Student: How does a binder grip a surface where acidic side chains lie among hydrophobic ones? That is the problem on this BolA family transcriptional regulator from Cyanophyceae, and the binder is a nanobody.

Target: MDATATIKTILQEKIGATIVEIEDRSDLHKHHQGRMNAPVGSGHYDAIVVAASFAGKTMMQQHRMVYAALSDQMQTTIHALSLKTYTPEQWQQI

Starting nanobody: EVQLVESGGGVVQPGGSLRLSCAASGFTVGSSVMSWVRQAPGKGPEWVSRIYSEAGLTYYADSVKGRFTISRDNSKNTLYLQMNSLRPEDTALYYCARWAFSLGRFWSSSQGTLVTVSS

Co-folded model of the target and the binder:
Amino acid sequence: MDATATIKTILQEKIGATIVEIEDRSDLHKHHQGRMNAPVGSGHYDAIVVAASFAGKTMMQQHRMVYAALSDQMQTTIHALSLKTYTPEQWQQI
Amino acid sequence: EVQLVESGGGVVQPGGSLRLSCAASGFTVGSSVMSWVRQAPGKGPEWVSRIYSEAGLTYYADSVKGRFTISRDNSKNTLYLQMNSLRPEDTALYYCARWAFSLGRFWSSSQGTLVTVSS
């Protein structure tokens, strides 16, 4: 199971996320410099996470829930994770 | 540079069909969250449909569910909206949009394509 599929499964199981959209933005398409020793998919991710369990929480609390659920992945496959978190109602109105 | 170019709009009678296209460049449609948005005269923008990077995952506004189908052709980097059973209330400017993560919103570079449904 690749890194993005693993992240989705964990967030579904631990947070009850109904939508998890992950984009691997590891390095720019231009390959600027080769300081990278990490495998493809252990880089930089942008993620949308939608979960009813976010209701009543601040954005910072919601992000902490995601980081806590992914603590092992943050040590292995994720170098940077940028988040947008929403309740299902909020996501519908975007 | 990111570009989105819509086409396929026009005038149709109620009950008719149209297929809108959105040709994209500067990013990969298949790995992006994409949306069709419409804006009717005198109203604010309304999202119509969304397609996620995961295969087969699509969402529709209740007002179009069962009548509209979003799809994409990754070989052409193109997003589509098949609109069937059109109604006068579907009259609007339609445009495609890409999720712009840094802005936290959908973004479009284009003016859209006009769909007019009238007798």

Tutor: It has to cover nonpolar groups, such as the target's I48 on a strand and W91 on a helix, while leaving carboxylates like the target's E21 with water or polar partners. All structures and binding changes here are computed rather than measured. Numbering is sequential along each chain, not an antibody scheme.

Student: With the starting nanobody as the reference, what does Y52F do?

Tutor: It is predicted to weaken binding. In the second binding loop, Y52 lies against the target's I19, E21 and W91 and hydrogen-bonds to W91. Phenylalanine lacks the hydroxyl for that bond, but the mutant has no reliable pose, so the cause is uncertain.

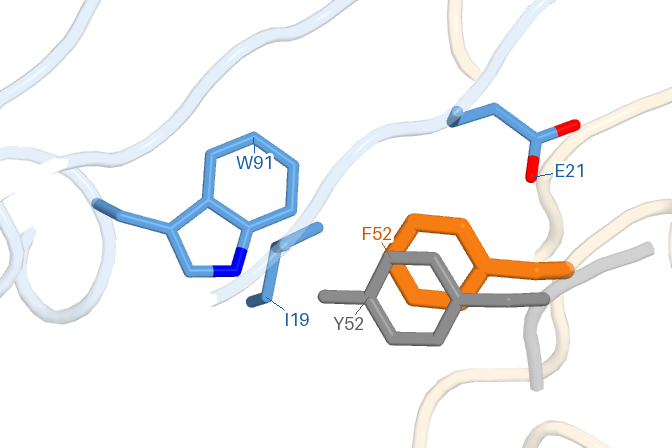
Y52F, with the old side chain gray, the new one orange, and target residues I19, E21 and W91 blue. Only one of the repeated predictions is pictured each time, with dashes for its possible hydrogen bonds; the text goes by what most predictions agree on, which may be fewer bonds.

Student: And R50M with E54W?

Tutor: That mutant is inferior by the score. R50 hydrogen-bonds to the target backbone at W91 and I94, while E54 forms a salt bridge with the target's K8. Both charges disappear and no dependable pose emerges, so neither mutation can be singled out.

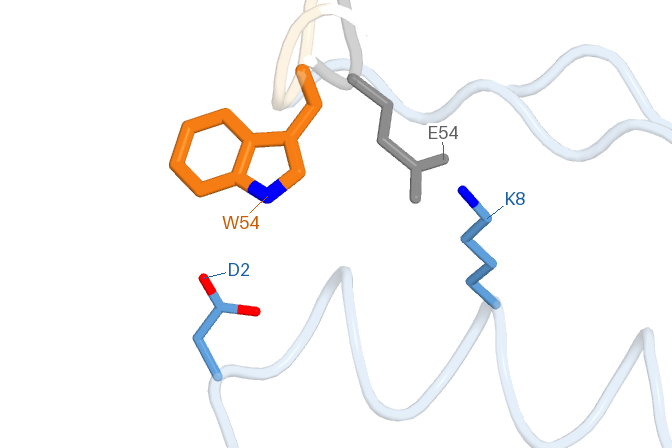
E54W with target residues D2 and K8.

Student: What about Y52M?

Tutor: Predicted binding is about the same, and the reference stays. Methionine still touches the target's E21 and W91, without the I19 contact or the hydrogen bond. That bond therefore seems dispensable, and its loss alone cannot explain Y52F.

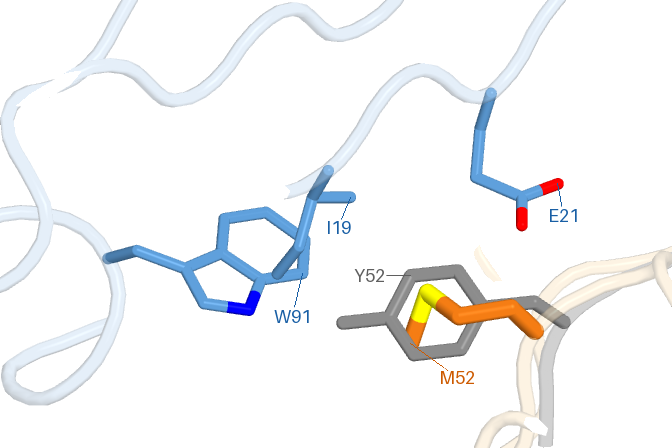
Y52M with target residues I19, E21 and W91.

Student: How does V33L fare?

Tutor: It is predicted to strengthen binding and becomes the reference. Valine, in the first binding loop, meets the target's E21. Leucine, a carbon longer, also reaches the target's W91, plausibly covering more of its ring. Meanwhile the binder's F101 trades the target's S82, L83 and K84 for E23.

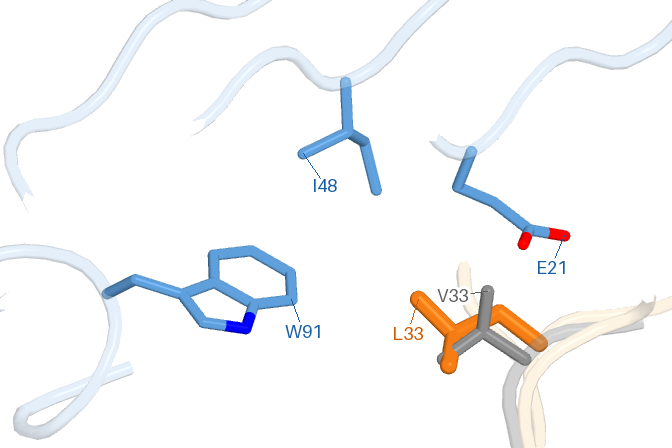
V33L with target residues E21, I48 and W91.

Student: What of L33I together with A55G?

Tutor: The pair is less likely to bind, by the model. Isoleucine retains the target's E21 and W91, and position 55 has no lasting contact either way. The binder's F101 reverts to its earlier partners, but the responsible mutation is unclear.

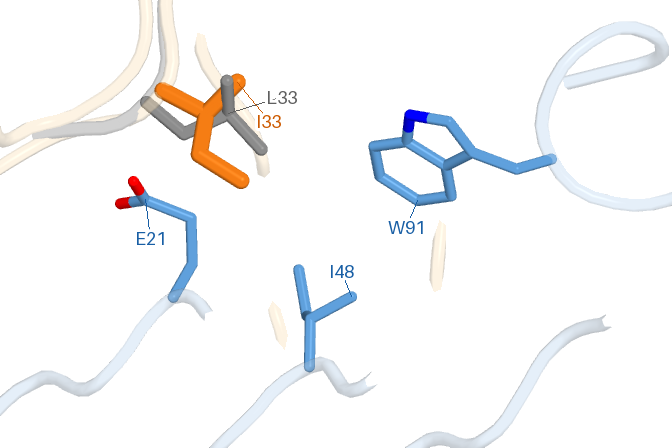
L33I with target residues E21, I48 and W91.

Student: And S53D with G104R?

Tutor: This mutant is far inferior by the score and cannot be placed reliably. S53 hydrogen-bonds to the target's E21 through both backbone and side chain, and aspartate might repel that glutamate. G104, in the third binding loop, grazes the target's K84 and Y86, where arginine could bring crowding and like charge. Either could be at fault.

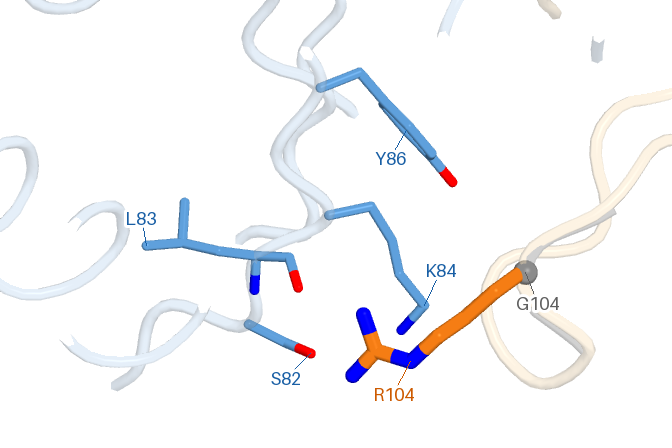
G104R laid onto the earlier design's pose, with target residues S82, L83, K84 and Y86.

Student: What does F106Y do?

Tutor: It is predicted to weaken binding greatly. F106 rests against I94, the target's terminal residue. Tyrosine gives no trustworthy pose, perhaps because its added hydroxyl is costly to bury beside a hydrocarbon side chain.

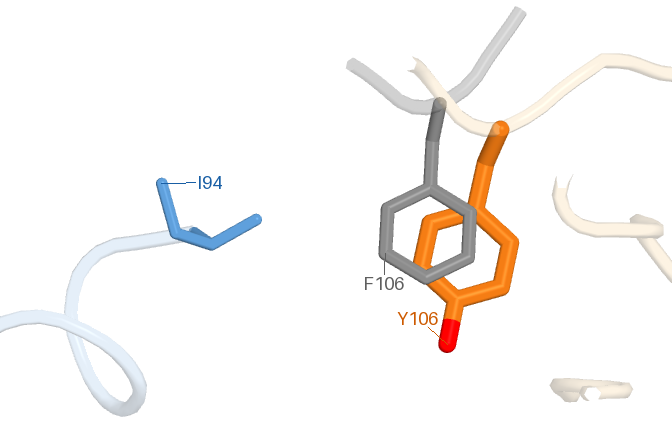
F106Y with target residue I94.

Student: And F101K?

Tutor: By the model, it is far less likely to bind. F101 spreads from the third loop over the target's E23, D46, A47 and I48. Lysine might seem suited to those acids, yet no convincing pose results. The patch apparently favors a broad ring over a complementary charge.

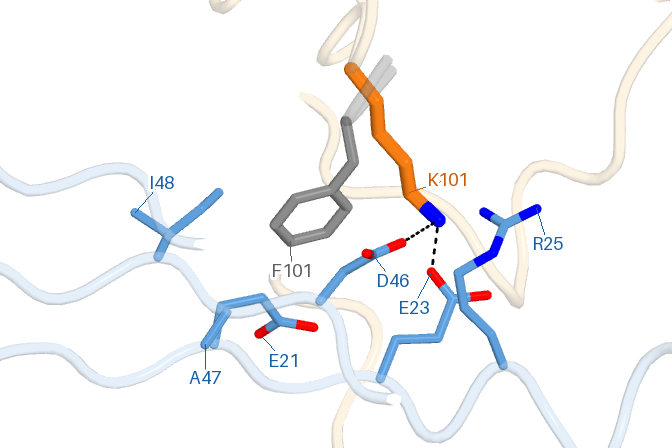
F101K with target residues E21, E23, R25, D46, A47 and I48.

Student: What about R50K with G104A?

Tutor: The combination is predicted to weaken binding. Lysine still lies against the target's W91 and bonds to the I94 backbone, but loses arginine's hydrogen bond to the W91 backbone. Alanine settles against the target's K84, where glycine only skimmed K84 and Y86. The lost bond may be the cost, though this mutant does not separate the two mutations.

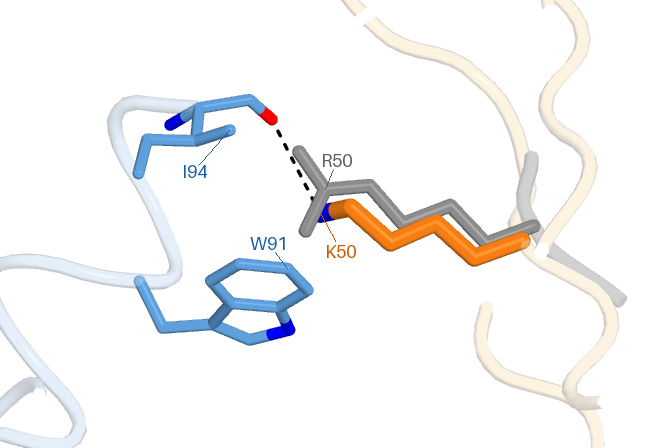
R50K with target residues W91 and I94.

Student: How does S53Y compare?

Tutor: It is inferior by the score. Tyrosine keeps the backbone hydrogen bond to the target's E21 and lies along E21, I22 and E23. However, serine's side-chain bond goes, and the binder's L33 loses touch with that glutamate. Added bulk seems a poor exchange for a small, well-placed hydroxyl.

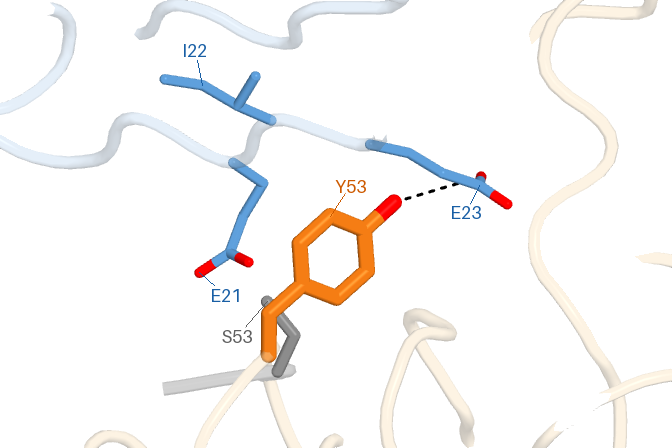
S53Y with target residues E21, I22 and E23.

Student: What happens with L103R and W107T?

Tutor: Together they are predicted to strengthen binding, and both join L33 in the reference. Neither position, in the third loop or just after it, steadily touches the target before or after, so contacts do not explain the gain. Both become more polar, but their separate effects are unknown.

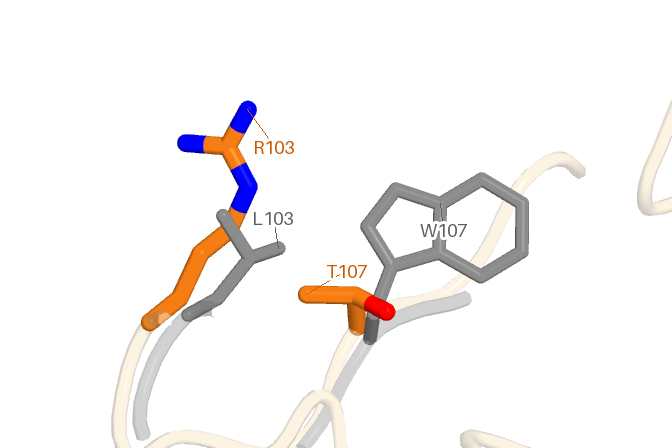
L103R and W107T, with no target residue close enough to draw.

Student: And R50K alone?

Tutor: It is less likely to bind, by the model. Lysine keeps the hydrogen bond to the target's I94 backbone but loses both the bond and the packing at W91. Positive charge seems insufficient, whereas arginine's wider guanidinium group can bridge both backbone sites.

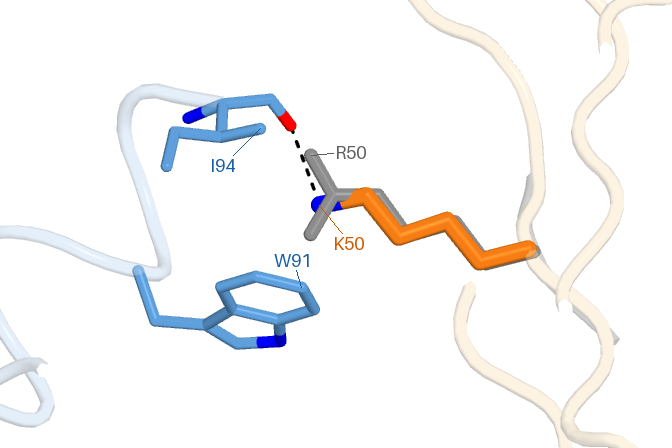
R50K with target residues W91 and I94.

Student: What about Y59R?

Tutor: It is superior by the score and is carried into the reference. Just beyond the second loop, Y59 has no persistent contact by this stage, and arginine only brushes the target's T18 and I19. The benefit may be indirect, since the binder's F101 gains the target's E21 and its F106 gains the target's W91.

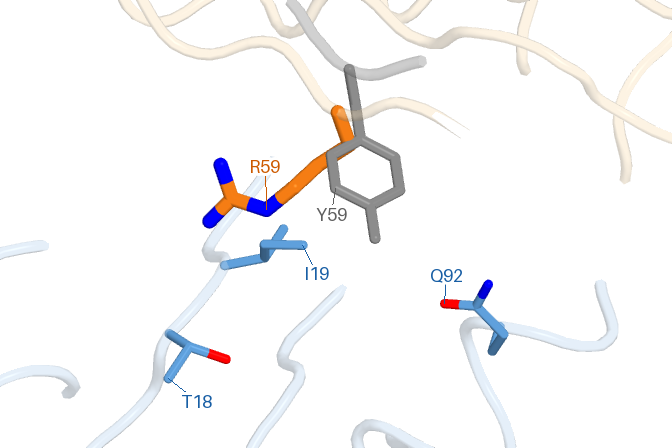
Y59R with target residues T18, I19 and Q92.

Student: How do R59S and F101I fare together?

Tutor: They make binding much less likely, by the model. Serine gives up arginine's light contacts. Isoleucine keeps the target's E23 and D46 but loses E21, A47 and I48, and the binder's F106 leaves the target's I94. Losing the ring is a plausible cause, though it is not isolated here.

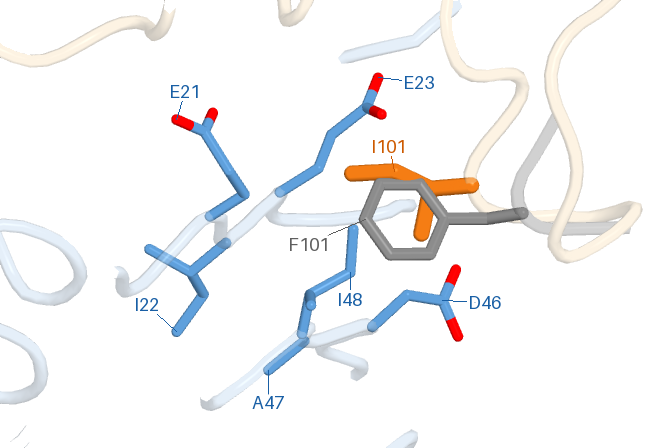
F101I with target residues E21, I22, E23, D46, A47 and I48.

Student: And L33I by itself?

Tutor: It is far inferior by the score. Both isomers touch the target's E21 and W91, and the binder's Y52 even gains those partners, so contacts do not explain the drop. Branching nearer the backbone, as in valine, may fit less well.

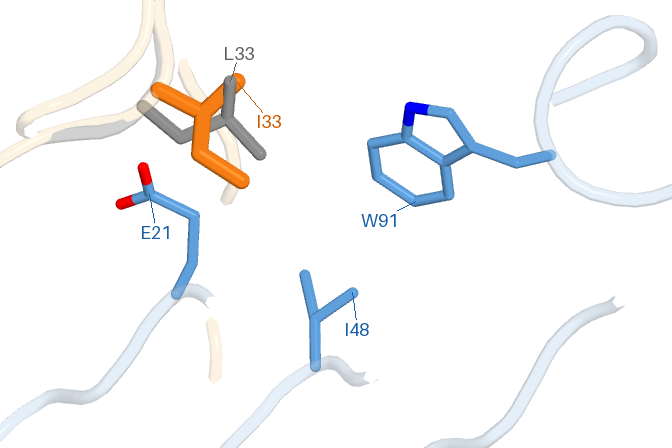
L33I with target residues E21, I48 and W91.

Student: What does F101N do?

Tutor: It is predicted to weaken binding sharply. Phenylalanine spans the target's E21, E23, D46, A47 and I48, while asparagine yields no credible pose. A short amide probably cannot replace that flat nonpolar surface, consistent with the lysine and isoleucine mutants.

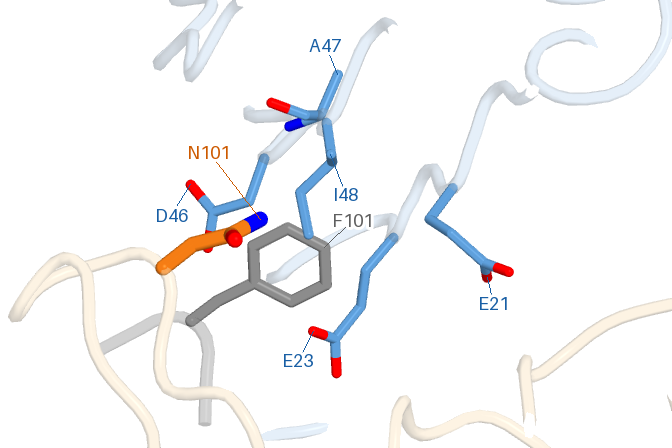
F101N with target residues E21, E23, D46, A47 and I48.

Student: Which design is best overall?

Tutor: The one carrying V33L, Y59R, L103R and W107T, which is far superior to the start by the score.

Its sequence: EVQLVESGGGVVQPGGSLRLSCAASGFTVGSSLMSWVRQAPGKGPEWVSRIYSEAGLTRYADSVKGRFTISRDNSKNTLYLQMNSLRPEDTALYYCARWAFSRGRFTSSSQGTLVTVSS

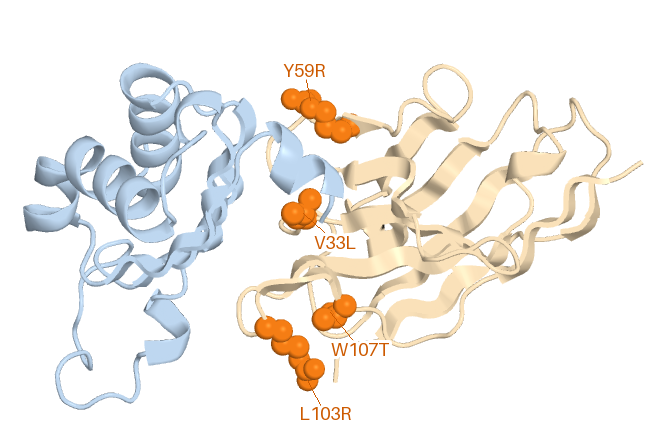
The final complex, with the target pale blue, the binder pale orange, and side chains differing from the start as orange spheres.

Student: So what does this target want from a binder?

Tutor: The predictions favor F101 across the target's strands, with L33, W99 and F106 gathered around the target's W91. They favor polar anchors beside that packing: R50 and W47 bonding to the backbone near the target's end, and little S53 bonding to the target's E21. Binder position 52 accepts tyrosine or methionine, and R59 and the R103/T107 pair are preferred for less clear reasons. The predictions disfavor removing the ring at 101, adding a hydroxyl at 106, isoleucine at 33, lysine at 50, phenylalanine at 52 and a bulky ring at 53.